# Redesigning a minibinder against a Trifolium RNase H type-1 domain-containing protein

Target, an RNase H type-1 domain-containing protein from Trifolium (possibly a single domain of it): MKVNTDGSVNSSSAACGGLFRDYMANFRGGYAQNISTLSVLHAEIMALILAMELAHSKNWFHLWLESDSMTALHAFEDMNVVPWDLRNRWSNCMHLGLTLKWSHIFREGNVCADKLASLGHACPQLRCWSSLPPTLRDDFLQDKLGFPQYRTT

Starting minibinder: MEILKVVKVKLEDEKDYIFYVVFVKRKDDDGKEFYYAQVYIYDKNGNYLDRSPPFIAKTLKDALSFDKKKNAKKYLEELKEFGEQ

Backbone model:
């Protein structure tokens, strides 16, 4: 199972979200949640934590995580990157028995995850979608077209 | 960002898949140019499946040194491992 993750931070709120896809590019799930700490790193790490916890709960034992945050991805190699208040939860994820792979994705390839993270500002509790939200339909279909497209702005 | 080259790659032992390697020139946040190669995988009917992590290089020469067949094969094997449990 592949998951794209993202954090979203504005002047008053932080949130995270992510999108699961199978190897046939089918939507398999989405999630979003508000974050109590106004920090980009907290939001990015929390998006990864929720992805691993959800994957475990759904018996998706092979998880490939993608993030546009190189700093957050370094947490898989060095747990000191993880903020102290998330470190126990991160450590629990490392002991779920998942087979993990992680890689960087450019922001332009991560638009669906970005939009899900933005929805998280209105989600005080973890919200999950089992079917593709209508507001993401065009962005999800654009990802399924393949080749990158140039955009000037 | 600019697409410099698209190369169709054929793996003789992976006939159910179609591969392209895309070479791109891009600027970082400081305006410095860099290059990357990326594998795109399609099914035999032409439906898009996925794209690899970028192989990033500072020069075009280094990006073009990307072994297209080896990396397409490796990426497909990883994608199957995580998708076909």
């Amino acid at each position: 199972m592949k998951v794209n993750t993202d954090g979203s931070v504005n002047s008053s709120s932080a949130a995270c979200g992510g999108l699961f896809r199978d190897y046939m590019a089918n939507f398999r799930g989405g999630y979003a949640q508000n974050i109590s700490t106004l920090s980009v790193l907290h939001a990015e790490i929390m998006a990864l934590i929720l992805a691993m916890e959800l994957a475990h709960s759904k018996n998706w034992f092979h998880l490939w995580l993608e993030s546009d945050s190189m700093t957050a991805l370094h947490a898989f190699e060095d747990m000191n990157v993880v903020p102290w208040d998330l470190r126990n939860r991160w450590s629990n994820c490392m002991h779920l028995g998942l087979t993990l792979k992680w890689s960087h994705i450019f922001r332009e390839g991560n638009v669906c995850a970005d939009k899900l993270a933005s929805l998280g500002h209105a989600c005080p509790q973890l919200r999950c979608w089992s079917s593709l939200p209508p507001t993401l339909r065009d962005d999800f279909l654009q990802d399924k077209l393949g080749f990158p497209q140039y955009r000037t702005t | 960002m600019e697409i410099l080259k698209v190369v169709k790659v054929k793996l003789e032992d992976e006939k159910d898949y179609i591969f392209y390697v895309v070479f791109v020139k891009r600027k970082d946040d400081d305006g410095k140019e860099f290059y990357y190669a990326q594998v795109y995988i399609y099914d035999k009917n032409g439906n898009y499946l996925d794209r690899s992590p970028p192989f990033i290089a500072k020069t075009l020469k280094d990006a073009l040194s990307f072994d297209k067949k080896k990396n397409a094969k490796k990426y497909l094997e990883e994608l199957k491992e995580f998708g076909e449990q």

All structures here are predicted, and the binding outcomes are computed from them rather than measured.

## 1. Y75F

Y75, on the binder's second helix, lies against target W64. Given Y75F, the binder is predicted to bind better, and this mutant becomes the baseline. Phenylalanine keeps the tryptophan contact, so the hydroxyl was probably an unhelpful polar group beside a largely nonpolar ring.

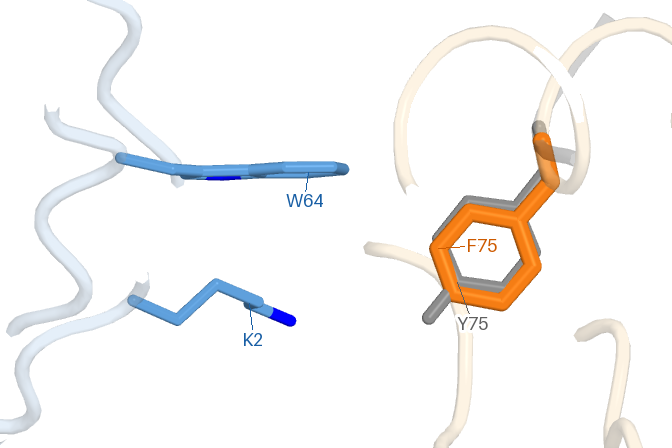
Y75F with target K2 and W64, showing the old side chain in gray, the new in orange and target residues in blue. Each close-up shows one of several predicted models, with close polar atoms joined by dashes; the text counts only contacts that most of the models share.

## 2. V6I

V6, on the binder's first strand, only grazes target F147. Modelled binding after V6I moves neither up nor down, so valine stays. Isoleucine meets the ring more fully, and binder Y42 also reaches it, but the added contact brings no evident benefit.

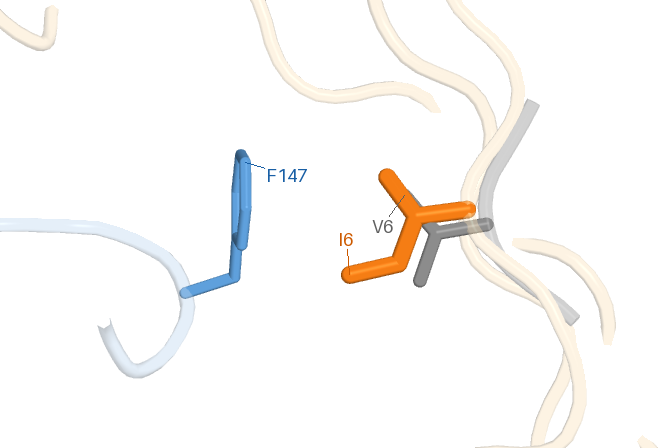
V6I with target F147.

## 3. R51P

Binder R51, on strand 4, hydrogen-bonds to the backbone of target G109. With R51P, predicted affinity falls below the baseline. Proline loses that bond and merely brushes target K2. It cannot donate hydrogen bonds and fits strands poorly, either of which could explain the loss.

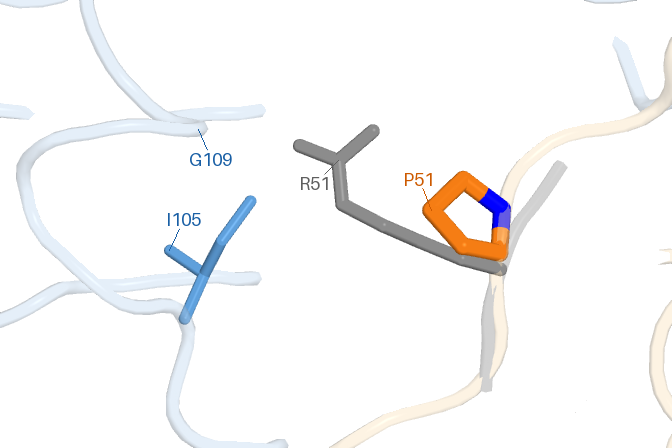
R51P with target I105 and G109.

## 4. D50S

The neighboring binder residue, D50, forms a salt bridge with target K2. The computed effect of D50S is a reduction in binding. Serine still hydrogen-bonds to the lysine, which suggests that the negative charge itself matters.

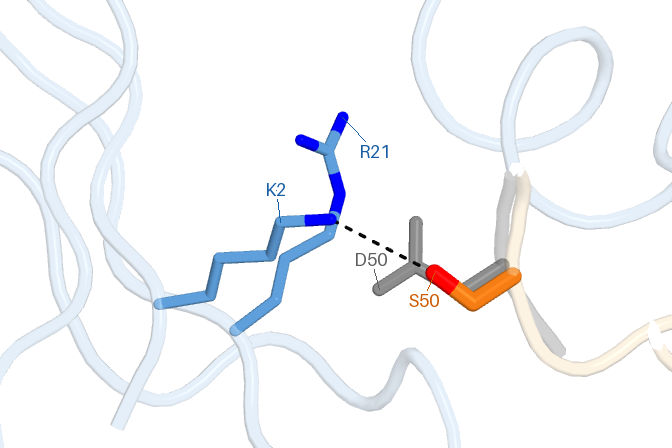
D50S with target K2 and R21.

## 5. V22L/F34E

Binder V22, on strand 2, touches target F147, while F34, on strand 3, rests on target F106. Given V22L/F34E, the binder is expected to bind better, and both replacements enter the baseline. L22 stays against F147; E34 makes little contact with F106, which binder I56 now touches. Leucine may fill its space better, but neither replacement is tested alone.

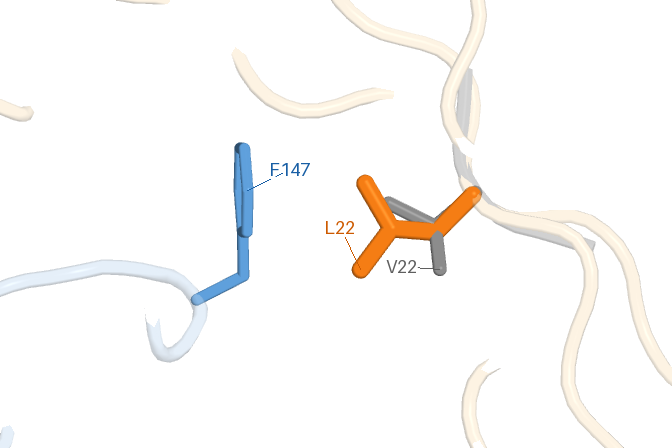
V22L with target F147.

## 6. V6I

In the new baseline, binder V6 already sits against target F147. Per the model, V6I again leaves binding about level, and is not kept. Isoleucine makes the same contact, so either branched hydrophobic residue seems adequate.

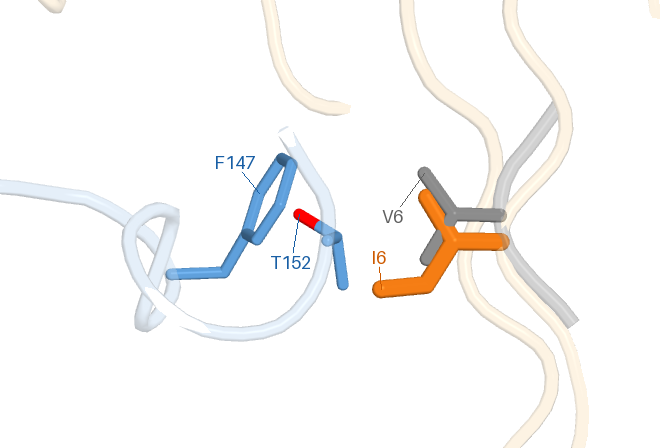
V6I with target F147 and T152.

## 7. F75E

Binder F75 lies against target W64. With F75E, predicted affinity drops far below the baseline. Glutamate hardly reaches the tryptophan, and new contacts from binder M1 to target E108 and binder Y42 to the target L145 backbone do not compensate. Taken with Y75F, this suggests that W64 prefers a nonpolar partner.

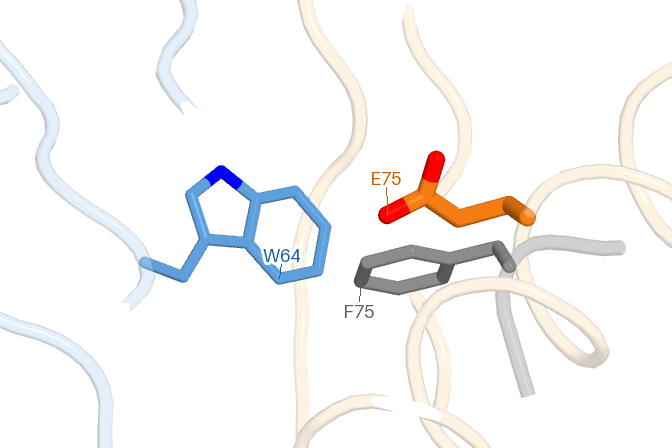
F75E with target W64.

## 8. L79R

L79, a turn further along the binder helix, touches target Y23. The computed effect of L79R is neutral, so leucine remains. Arginine trades contact with the tyrosine for a hydrogen bond to its backbone, apparently an even exchange.

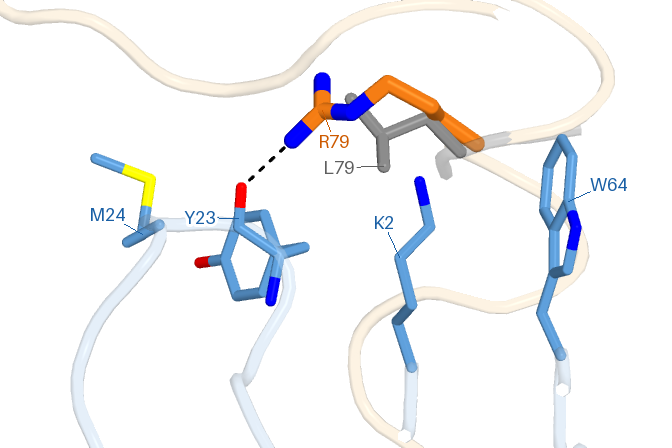
L79R with target K2, Y23, M24 and W64.

## 9. L79H

Binder L79 again starts out against target Y23. Given L79H, the binder is predicted to bind far better, and this mutant is the new baseline. Histidine both nestles against Y23 and hydrogen-bonds to its backbone, probably combining what leucine and arginine offer separately. Binder E84 gains a backbone-to-backbone bond with Y23, and binder R51 a backbone bond to target K2. Binder Y48 leaves target D143 and picks up A25.

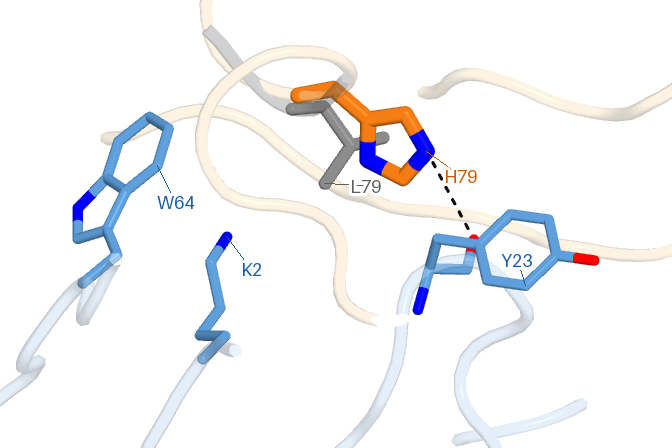
L79H with target K2, Y23 and W64.

## 10. R51Y/E81D

Binder R51 now bonds to target K2 and G109, while E81, on helix 2, skims target H62 and T99. Modelled binding after R51Y/E81D moves sharply downward. The binder cannot be placed reliably, so its new contacts are unknown. Losing arginine is a plausible cause, given R51P, but aspartate also suits helices less well than glutamate.

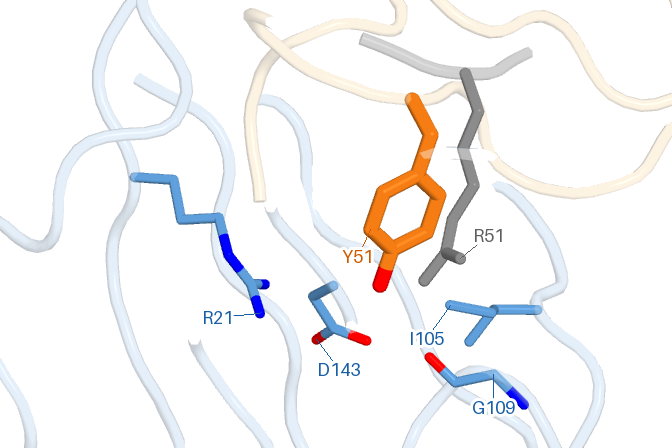
R51Y, laid onto the earlier design's pose, with target R21, I105, G109 and D143.

## 11. R26Y/E84K

Binder R26, on strand 2, leans on target F106 and forms a salt bridge with E108. In the binder's tail, E84 touches target M1, D22 and W60 and bonds to the Y23 backbone. With R26Y/E84K, predicted affinity decreases greatly. Y26 keeps the F106 contact but loses the salt bridge, K84 finds no stable partner, and binder Q85 leaves Y23. Either replacement could be responsible.

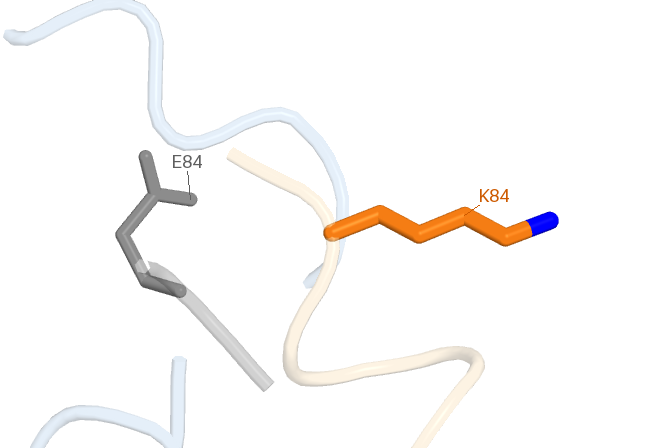
E84K, with the old binder laid onto the new pose and no target residue near enough to draw.

## 12. E81P

Binder E81 has only glancing contact with target H62 and T99. The computed effect of E81P is a large reduction in binding. Proline still brushes H62, but binder E84 loses its bond to target Y23 and its contact with W60, and Q85 also lets go of Y23. Proline probably distorts the helix end that positions the tail.

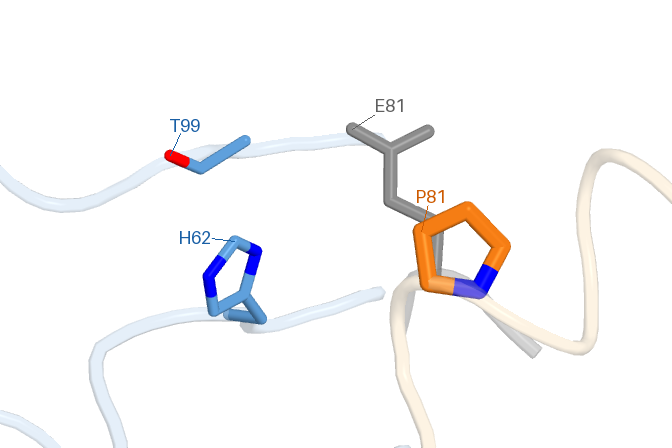
E81P with target H62 and T99.

## 13. Y48H/Q85M

Binder Y48, on strand 4, lies across target A25, K144 and G146, and the terminal Q85 touches target Y23. Given Y48H/Q85M, the binder is expected to bind worse. H48 loses A25, though it adds target L145 and a hydrogen bond to the D143 backbone. M85 shifts to target M1 and W60, which binder E84 gives up along with its Y23 bond. The rearranged tail may explain the drop, though the replacements cannot be separated.

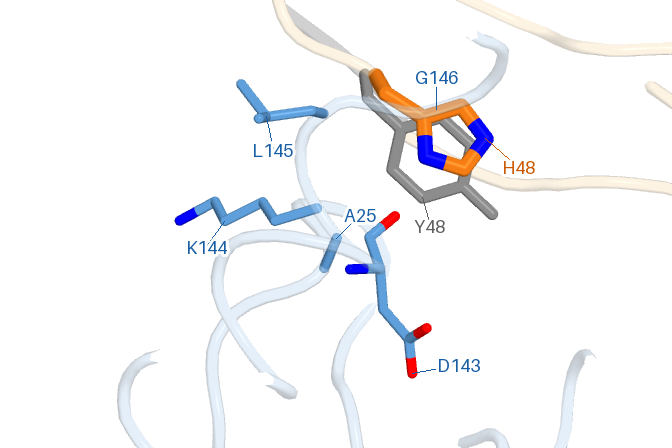
Y48H with target A25, D143, K144, L145 and G146.

## 14. Y48N/F82Y

This mutant changes binder Y48, against target A25, K144 and G146, together with F82 on helix 2. F82 sits among target H62, L63, W64, T99, L100 and K101, and makes a backbone bond with target M1. Per the model, binding after Y48N/F82Y moves downward. Y82 retains those partners, but N48 keeps only K144, adding a backbone bond to it, and the binder's tail slips off target Y23. Either the smaller residue at 48 or a poorly accommodated hydroxyl at 82 might account for this.

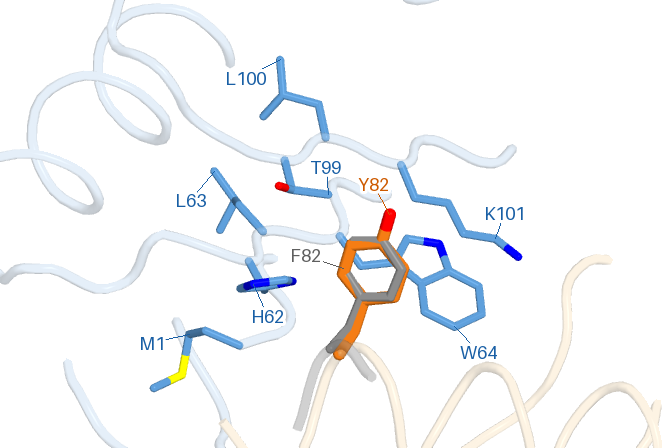
F82Y with target M1, H62, L63, W64, T99, L100 and K101.

## 15. L49K

Binder L49, on strand 4, rests against target M24. With L49K, predicted affinity is far lower than the baseline's. Lysine still reaches M24, but binder E84 loses target M1, W60 and the Y23 backbone bond, and simply rests against Y23 instead. A charge is probably unwelcome beside the methionine, though the contacts do not show why the tail changes.

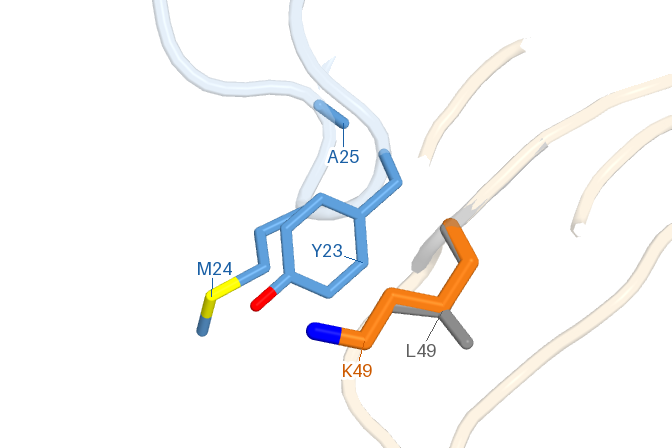
L49K with target Y23, M24 and A25.

## 16. V6A/L49I

Binder V6 touches target F147, and L49 touches target M24. The computed effect of V6A/L49I is a large reduction in binding. A6 still meets F147, but I49 only skims target Y23, M24 and A25. Binder I3 loses target P148, and binder E84 loses target M1 and the Y23 bond. Leucine's shape may matter as well as its hydrophobicity, although the smaller alanine could share the blame.

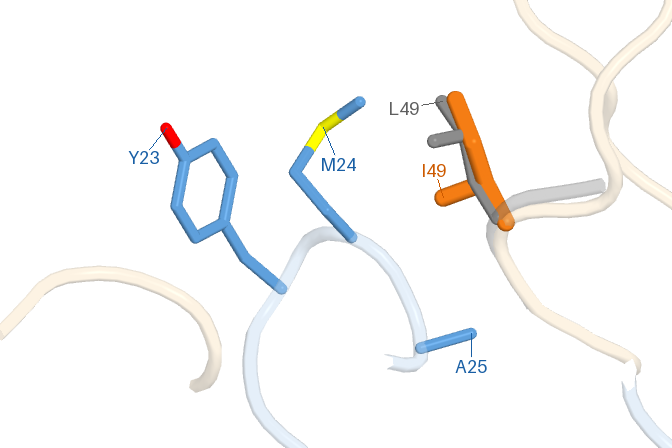
L49I with target Y23, M24 and A25.

## 17. R26E

Binder R26 lies against target F106 and pairs with E108. Given R26E, the binder is predicted to bind far worse. The model finds no convincing placement for this mutant. Reversing the charge presumably turns the attraction to E108 into repulsion.

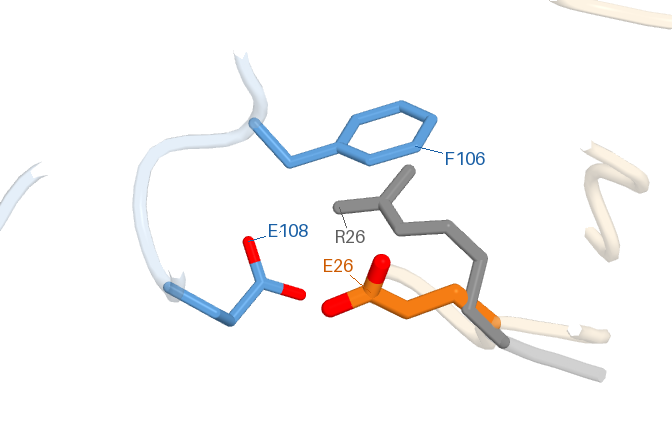
R26E, laid onto the earlier design's pose, with target F106 and E108.

## What the predictions favor

The best design is mutant 9, carrying V22L/F34E/Y75F/L79H. Its interface is confidently modelled, and it is predicted to bind far better than the start.

Final sequence: MEILKVVKVKLEDEKDYIFYVLFVKRKDDDGKEEYYAQVYIYDKNGNYLDRSPPFIAKTLKDALSFDKKKNAKKFLEEHKEFGEQ

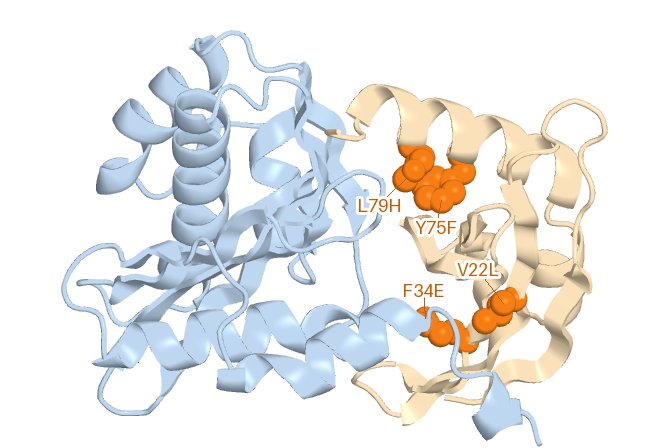
The final complex, with the target in pale blue, the binder in pale orange and side chains that differ from the start as orange spheres.

The predictions favor nonpolar partners for the target's hydrophobic side chains: phenylalanine at binder position 75 for W64, leucine at 49 for M24, and valine or isoleucine at 6 for F147, alongside L22. Binder Y48 and F82 also carry broad contacts, though they are changed only in double mutants.

Among polar contacts, the predictions favor histidine at binder position 79, which both touches target Y23 and bonds to its backbone. They also favor arginine at 26 for target E108, aspartate at 50 for target K2, and arginine at 51 for the target G109 backbone.

The changes to avoid are glutamate at binder positions 26 or 75, lysine at 49, loss of the charge at 50, and proline at 51 or 81. The binder's tail also deserves care, since loss of the backbone bond between its E84 and target Y23 repeatedly accompanies weaker predicted binding.